# Reading the interface between a minibinder and WavS

The target is WavS from Gammaproteobacteria, possibly a single domain of it: MFEKVDSEYYAKNDDLKDLLKHSEGLYSHSRFREPWFTTKQKDRFYTKWLENAVLGLFDDCCLLIKISNKIAGFITLKLHLNSVSIGLIGVFSPFQGIGLGSQLLKLAESYALENGKYEVTVATQLANSAALKLYSSNNYLISNTAYWFYKQV

The starting design is an 83-residue minibinder: SMSFDEKFERLKQMLRAAEQMKASGVDPSAVLKGNISLEEYMQYLRMALDFLDSDDDDMSEEEREEMMRGMLEMFESMAPPFQ

Backbone model:
Amino acid sequence: MFEKVDSEYYAKNDDLKDLLKHSEGLYSHSRFREPWFTTKQKDRFYTKWLENAVLGLFDDCCLLIKISNKIAGFITLKLHLNSVSIGLIGVFSPFQGIGLGSQLLKLAESYALENGKYEVTVATQLANSAALKLYSSNNYLISNTAYWFYKQV
Amino acid sequence: SMSFDEKFERLKQMLRAAEQMKASGVDPSAVLKGNISLEEYMQYLRMALDFLDSDDDDMSEEEREEMMRGMLEMFESMAPPFQ
């Protein structure tokens, strides 16, 4: 039993300016860093990834949670033959600590079921303890040493 | 010495090699550096190729070349040669 993802959760072009503005600087644990990239190059790379997700050009969609008409969190999702993968996920600082990360994961699971997929996957680095806690507390299972997580939905 | 197109093709070859490793079922953990999973490595390669192939009006040819160089060097640093 699953719930269809309401259209209100889908990021739209009108959301891009605010979304991109507030996502700047979120990628401190990125592999895209010195010595290969400047901070500006890293931010450009992730900005493009997020923008493409909203447009459905690389990741298939970006889902948002809004509180009082402000974007509080986002998640990007890509469909594969048998699964959905999470690309980018974030909860903006004023809204952290109130369970929005778990709500974004629930949206991803509903999206997966709506599209006939029964596995959601995500990769994260060991240094990202907040992400590790988020995934483990939501019943994601560790599949390798790089914490490729999955959940049967 | 390598042209942009040649570097782009090399990145595509690296992705193809990673896909072949996944399909073979071999555990890549002893092969990939930086504690990166094969899935994360392929995800970043796919996004990097899409980024470099995109028509971005905000990025000059020089900036695009610098991004290509950084990406090739970074991905080569993370993986043994699959060539």

Every structure and binding change here is a computational prediction, not an observation.

The binder's second helix lies across the target's Phe45, Lys48, Trp49 and Phe58. Its third helix sets methionines against the target's Phe32, Trp36 and Phe37. Binder loops and acidic side chains meet two target arginines, Arg31 and Arg44. Each trial mutates the parent sequence, meaning the best binder so far.

## I36A, E40I and M67H

Is this trio harmful or helpful? Very harmful, the prediction suggests. In the parent, loop residue Ile36 rests on the target's Arg31, Glu40 in helix 2 forms a salt bridge with that arginine, and Met67 in helix 3 touches the target's Phe37 and Gln41. The variant has no reliable placement, so the blame cannot be divided. It is dropped.

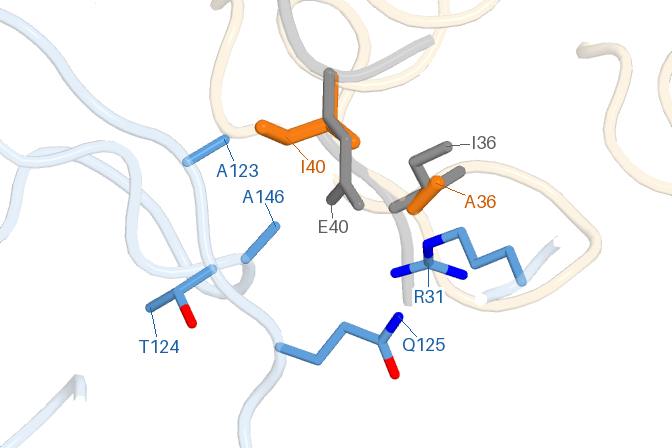
E40I and I36A are laid onto the parent's pose near the target's Arg31 and Ala123, with old side chains gray, new ones orange and target residues blue. Each close-up shows one of several predicted models, with close polar atoms joined by dashes; the discussion ignores those that don't recur across predictions.

## F75M

Is there any binding benefit from F75M? None, it is a predicted liability. Phe75 in helix 3 only grazes the target's Phe32, and methionine finds no lasting contact. Binder Asp56 gains a salt bridge to the target's Arg44, but binder Gln43, Tyr44 and Met47 each lose an interaction. Perhaps the ring supports the neighbouring helix. Phe75 stays.

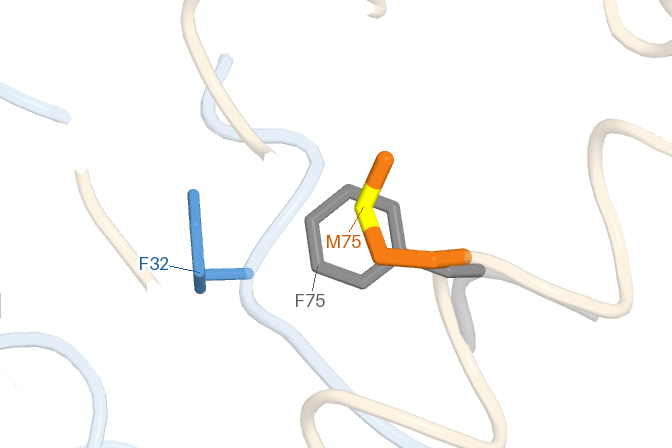
F75M is shown beside the target's Phe32.

## R46I, A48L and M78W

Is this variant likely to gain or lose affinity? It is likely to lose it. In helix 2, Ile46 still touches the target's Phe58, and Leu48 presses on Phe32 and Phe45, where alanine only brushed the latter. Trp78 in helix 3 keeps the contact with the target's Arg31. However, binder Gly34 and Gln43 lose hydrogen bonds and Glu39 leaves the target's Trp148, so added bulk may unsettle the fit. None is kept.

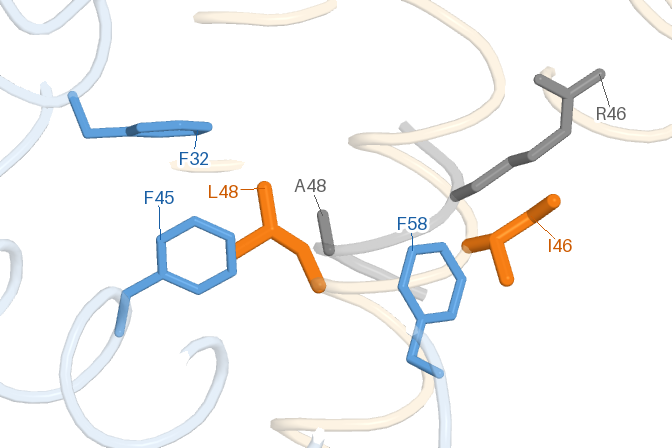
A48L and R46I appear with the target's Phe32, Phe45 and Phe58.

## D58G

Does D58G hurt or help? Neither, by prediction. This loop residue hydrogen-bonds to the target's Arg44 through its backbone, which glycine can do too. The parent stands.

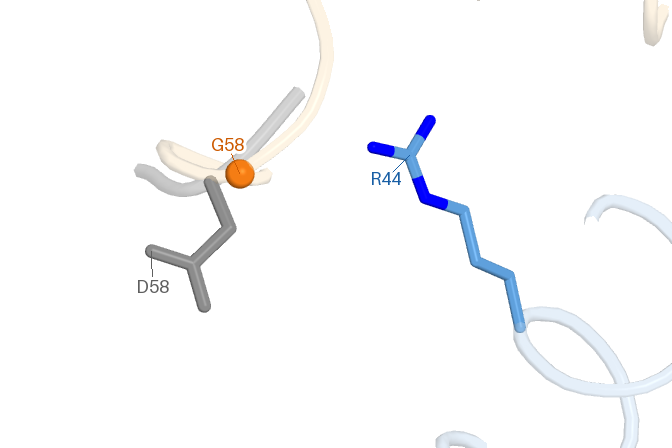
D58G is shown with the target's Arg44.

## E40L

Does E40L bring any benefit? No, it is predicted to weaken binding. Leucine still touches the target's Ala123 but gives up both the packing and the salt bridge with Arg31. Binder Met47 and Asp58 also lose contacts. A negative charge seems to suit this spot, and Glu40 stays.

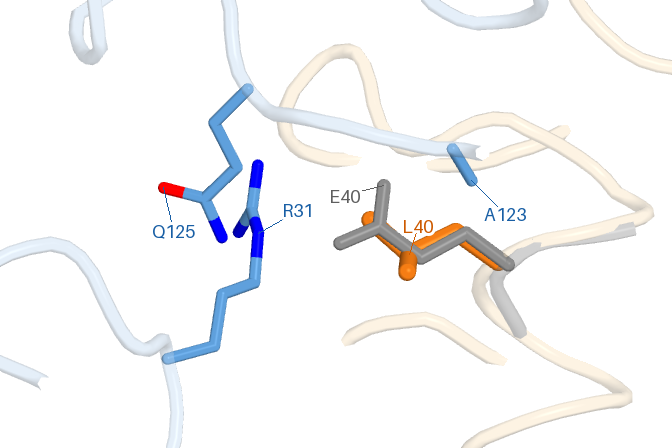
E40L appears with the target's Arg31, Ala123 and Gln125.

## S29I, I36R and E39R

Should affinity rise or fall with these three? It is expected to fall. The binder adopts a different pose, in which Arg36 lacks isoleucine's contact with the target's Arg31 and Arg39 lacks glutamate's contact with Trp148. Loop position 29 has no steady partner before or after. New positive charge near the target's Arg31 may contribute, though no mutation is isolated. All are dropped.

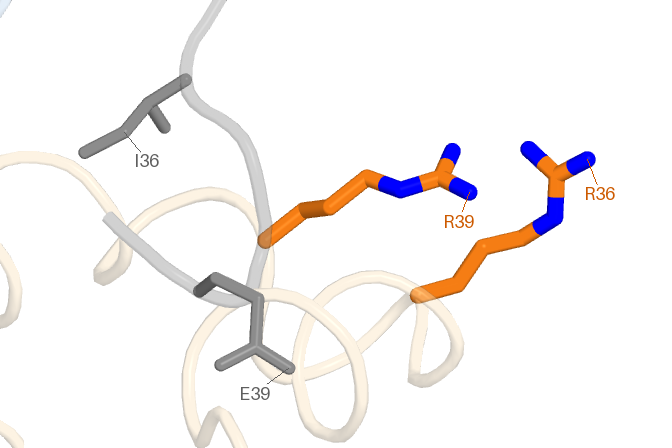
I36R and E39R are shown with the old binder laid onto the new pose and no target residue near enough to draw.

## S54T

Is S54T harmful or helpful? Neither, according to the model. Serine and threonine both just skim the target's Lys48 from this loop, so the extra methyl group has little to do. Ser54 remains.

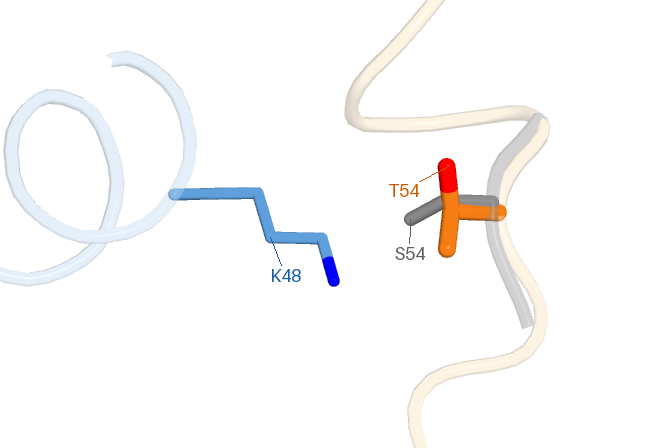
S54T is shown beside the target's Lys48.

## S37E, E40I and D58N

Is anything gained from this combination? No, it is a predicted liability. Loop residue Glu37 keeps serine's contact with the target's Ala146 and adds a hydrogen bond to Asn144. But Ile40 and binder Tyr44 lose the target's Arg31, and Asn58 lets go of its Arg44. The missing salt bridge echoes E40L and is a plausible cause. The parent is unchanged.

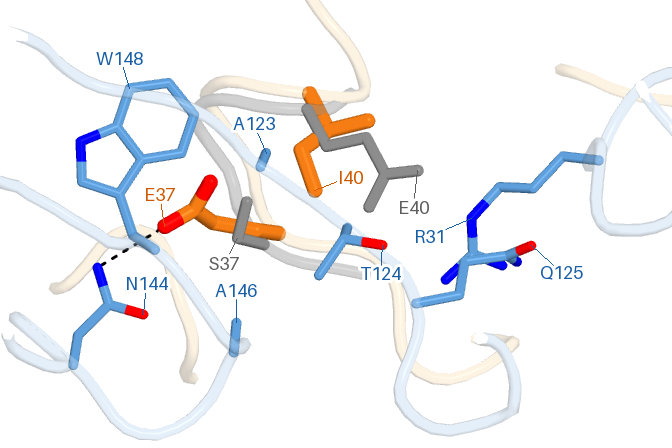
S37E and E40I appear with the target's Arg31, Ala123, Asn144 and Ala146.

## F51N

Is F51N likely to gain or lose affinity? It is likely to lose a great deal. Phe51 in helix 2 lies against the target's Phe45 and the long side chains of Arg44 and Lys48. With small, polar asparagine, no dependable pose emerges. The ring appears to be an anchor, and it stays.

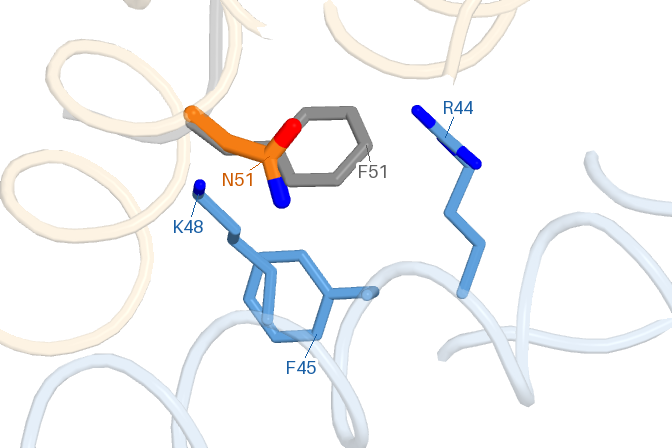
F51N is shown with the target's Arg44, Phe45 and Lys48.

## D50N

Does D50N hurt or help? It helps, the prediction says. Both residues hydrogen-bond from helix 2 to the target's Asn52 and touch Phe58, so the contacts do not explain the gain. A neutral amide may be cheaper to bury beside an aromatic ring than a charge. D50N joins the parent sequence.

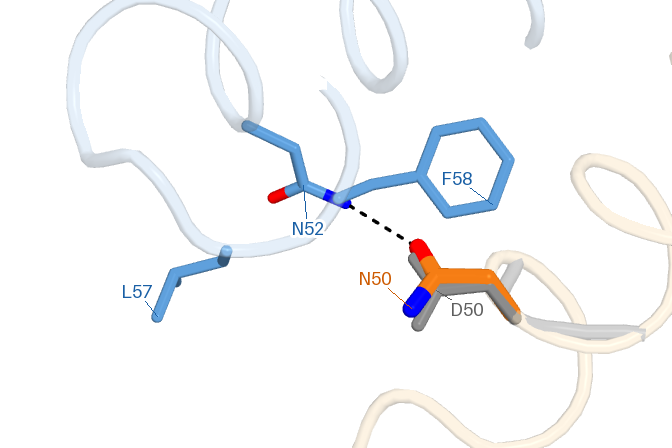
D50N appears with the target's Asn52, Leu57 and Phe58.

## M47A

Is there any benefit from M47A? Yes, a predicted one. Alanine in helix 2 keeps methionine's contacts with the target's Phe45, Trp49 and Phe58, giving up Lys48. Binder Tyr44 now packs against and hydrogen-bonds to the target's Tyr46, and binder Ser54 settles on Lys48, although Met74 leaves Arg31. A smaller side chain may let the helix sit closer. M47A is carried forward.

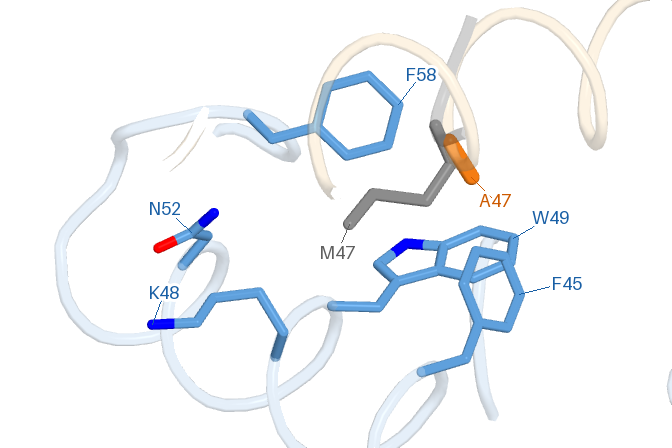
M47A is shown with the target's Phe45, Lys48, Trp49 and Phe58.

## S54T in the updated parent

Will S54T raise or lower affinity here? Probably neither, as predicted affinity holds. Ser54 now touches the target's Lys48 and hydrogen-bonds to Asn52, and threonine keeps only the first contact. Binder Asp55 loses a backbone bond to Lys48, while Met74 regains the target's Arg31. Serine is retained.

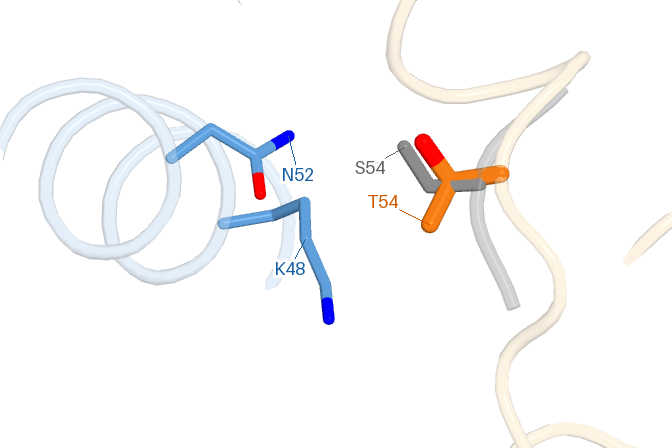
S54T appears with the target's Lys48 and Asn52.

## N35E

Is N35E harmful or helpful? Neither, the model suggests. This loop position bonds to the target's Arg31 through its backbone, and glutamate preserves that bond without adding a salt bridge. Asn35 stays.

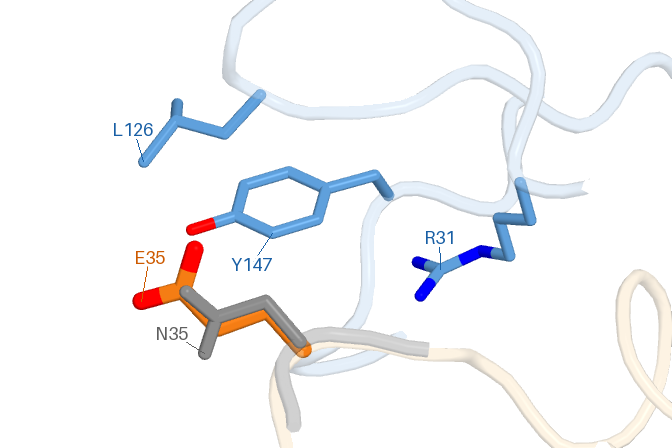
N35E is shown with the target's Arg31, Leu126 and Tyr147.

## E39N

Does E39N offer any benefit? No benefit and no harm are predicted. Glu39 in helix 2 touches the target's Trp148, whereas asparagine has no lasting partner. That contact seems dispensable, and the parent stands.

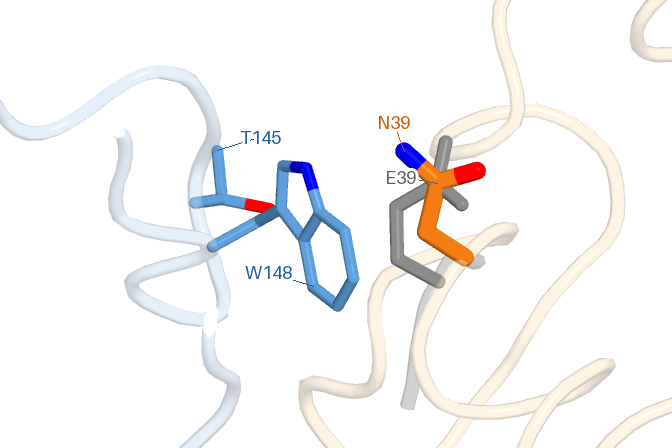
E39N appears with the target's Thr145 and Trp148.

## L38K, Y44F and F51R

Is this helix 2 variant likely to gain or lose affinity? A large loss is predicted, with no trustworthy pose. Leu38 has no steady target contact in the parent, while phenylalanine at 44 lacks the hydroxyl for bonding to the target's Tyr46. Arg51 replaces the anchoring ring with positive charge beside the target's Arg44 and Lys48. F51N makes that mutation the leading suspect, without proving it. All are dropped.

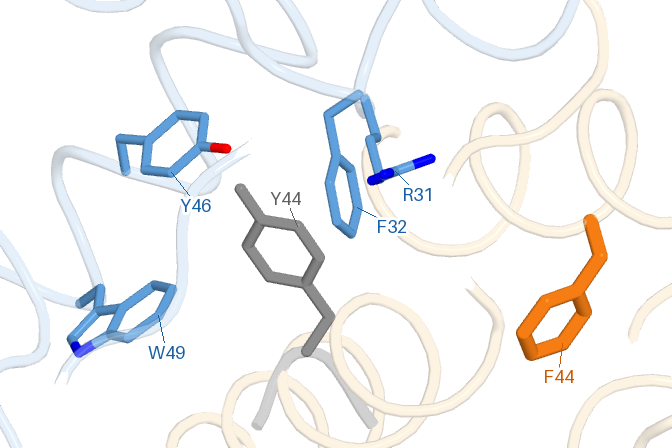
Y44F is laid onto the parent's pose near the target's Arg31, Phe32, Tyr46 and Trp49.

## D58R

Does D58R hurt or help? Neither, in the prediction. The loop's backbone bond to the target's Arg44 survives even a reversal of charge, much as it survives glycine. Asp58 remains.

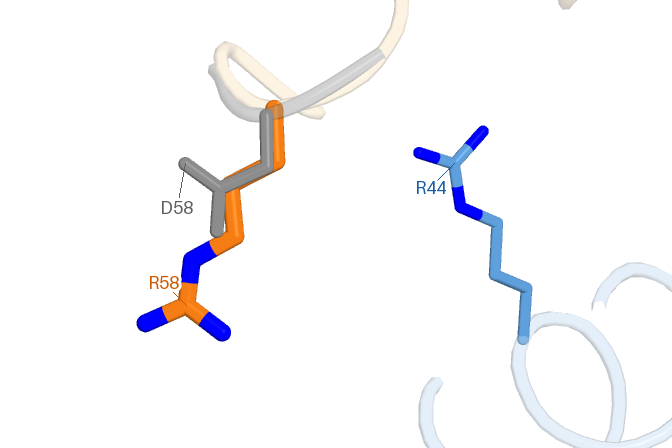
D58R is shown with the target's Arg44.

## Y44L, A48S and M78Y

Is there any benefit from these three? Yes, binding is predicted to improve. Leu44 keeps tyrosine's contacts with the target's Arg31, Phe32 and Trp49 but gives up Tyr46. Ser48 lightly brushes the target's Phe32 and Phe45. Tyr78 takes over methionine's contact with the target's Arg31, which binder Met74 also regains. The contacts offer no clear explanation, and no single mutation can claim the credit. All three enter the parent sequence.

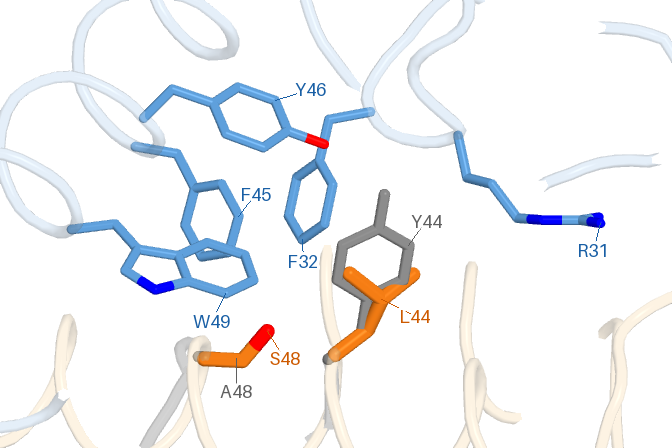
Y44L and A48S appear with the target's Arg31, Phe32, Phe45, Tyr46 and Trp49.

## E39L

Should E39L gain or lose affinity? Probably neither, by prediction. Glu39 has no steady contact in this parent, and leucine reaches the target's Trp148. As with E39N, that contact seems to matter little. The mutation is not kept.

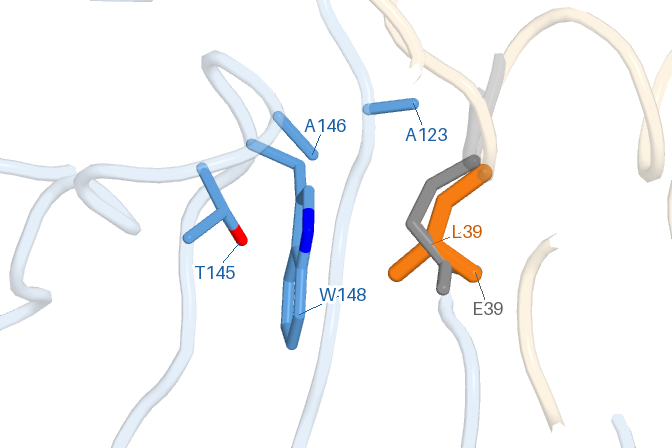
E39L is shown with the target's Ala123, Thr145, Ala146 and Trp148.

## The final design

The best design carries Y44L, M47A, A48S, D50N and M78Y: SMSFDEKFERLKQMLRAAEQMKASGVDPSAVLKGNISLEEYMQLLRASLNFLDSDDDDMSEEEREEMMRGMLEMFESYAPPFQ

It is predicted to bind far better than the starting design, and its interface is modelled with confidence.

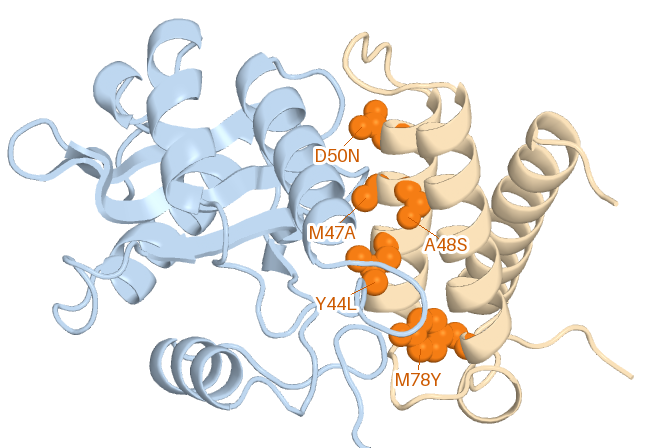
The final complex shows the target in pale blue, the binder in pale orange and side chains that differ from the start as orange spheres.

## What WavS wants from a binder

The predictions favor a large aromatic residue at binder position 51, against the target's Arg44, Phe45 and Lys48, and glutamate at 40, paired with the target's Arg31. Facing the target's Phe45, Trp49 and Phe58, alanine is preferred to methionine at 47, with neutral asparagine preferred to aspartate nearby at 50. Leu44, Ser48 and Tyr78 are favored as a set.

The modelled interface also retains binder Met67, Met71 and Met74 on the target's aromatic patch around Phe37, and a salt bridge from binder Glu63 to the target's Arg44, though none is tested alone. Binder positions 35, 39, 54 and 58 tolerate the single substitutions tried, with no predicted gain.

The predictions argue against polar or charged residues at 51, hydrophobic replacements for Glu40, and trading Phe75 for methionine. More tentatively, they disfavor combining bulky additions at 48 and 78, or adding positive charge near the target's Arg31.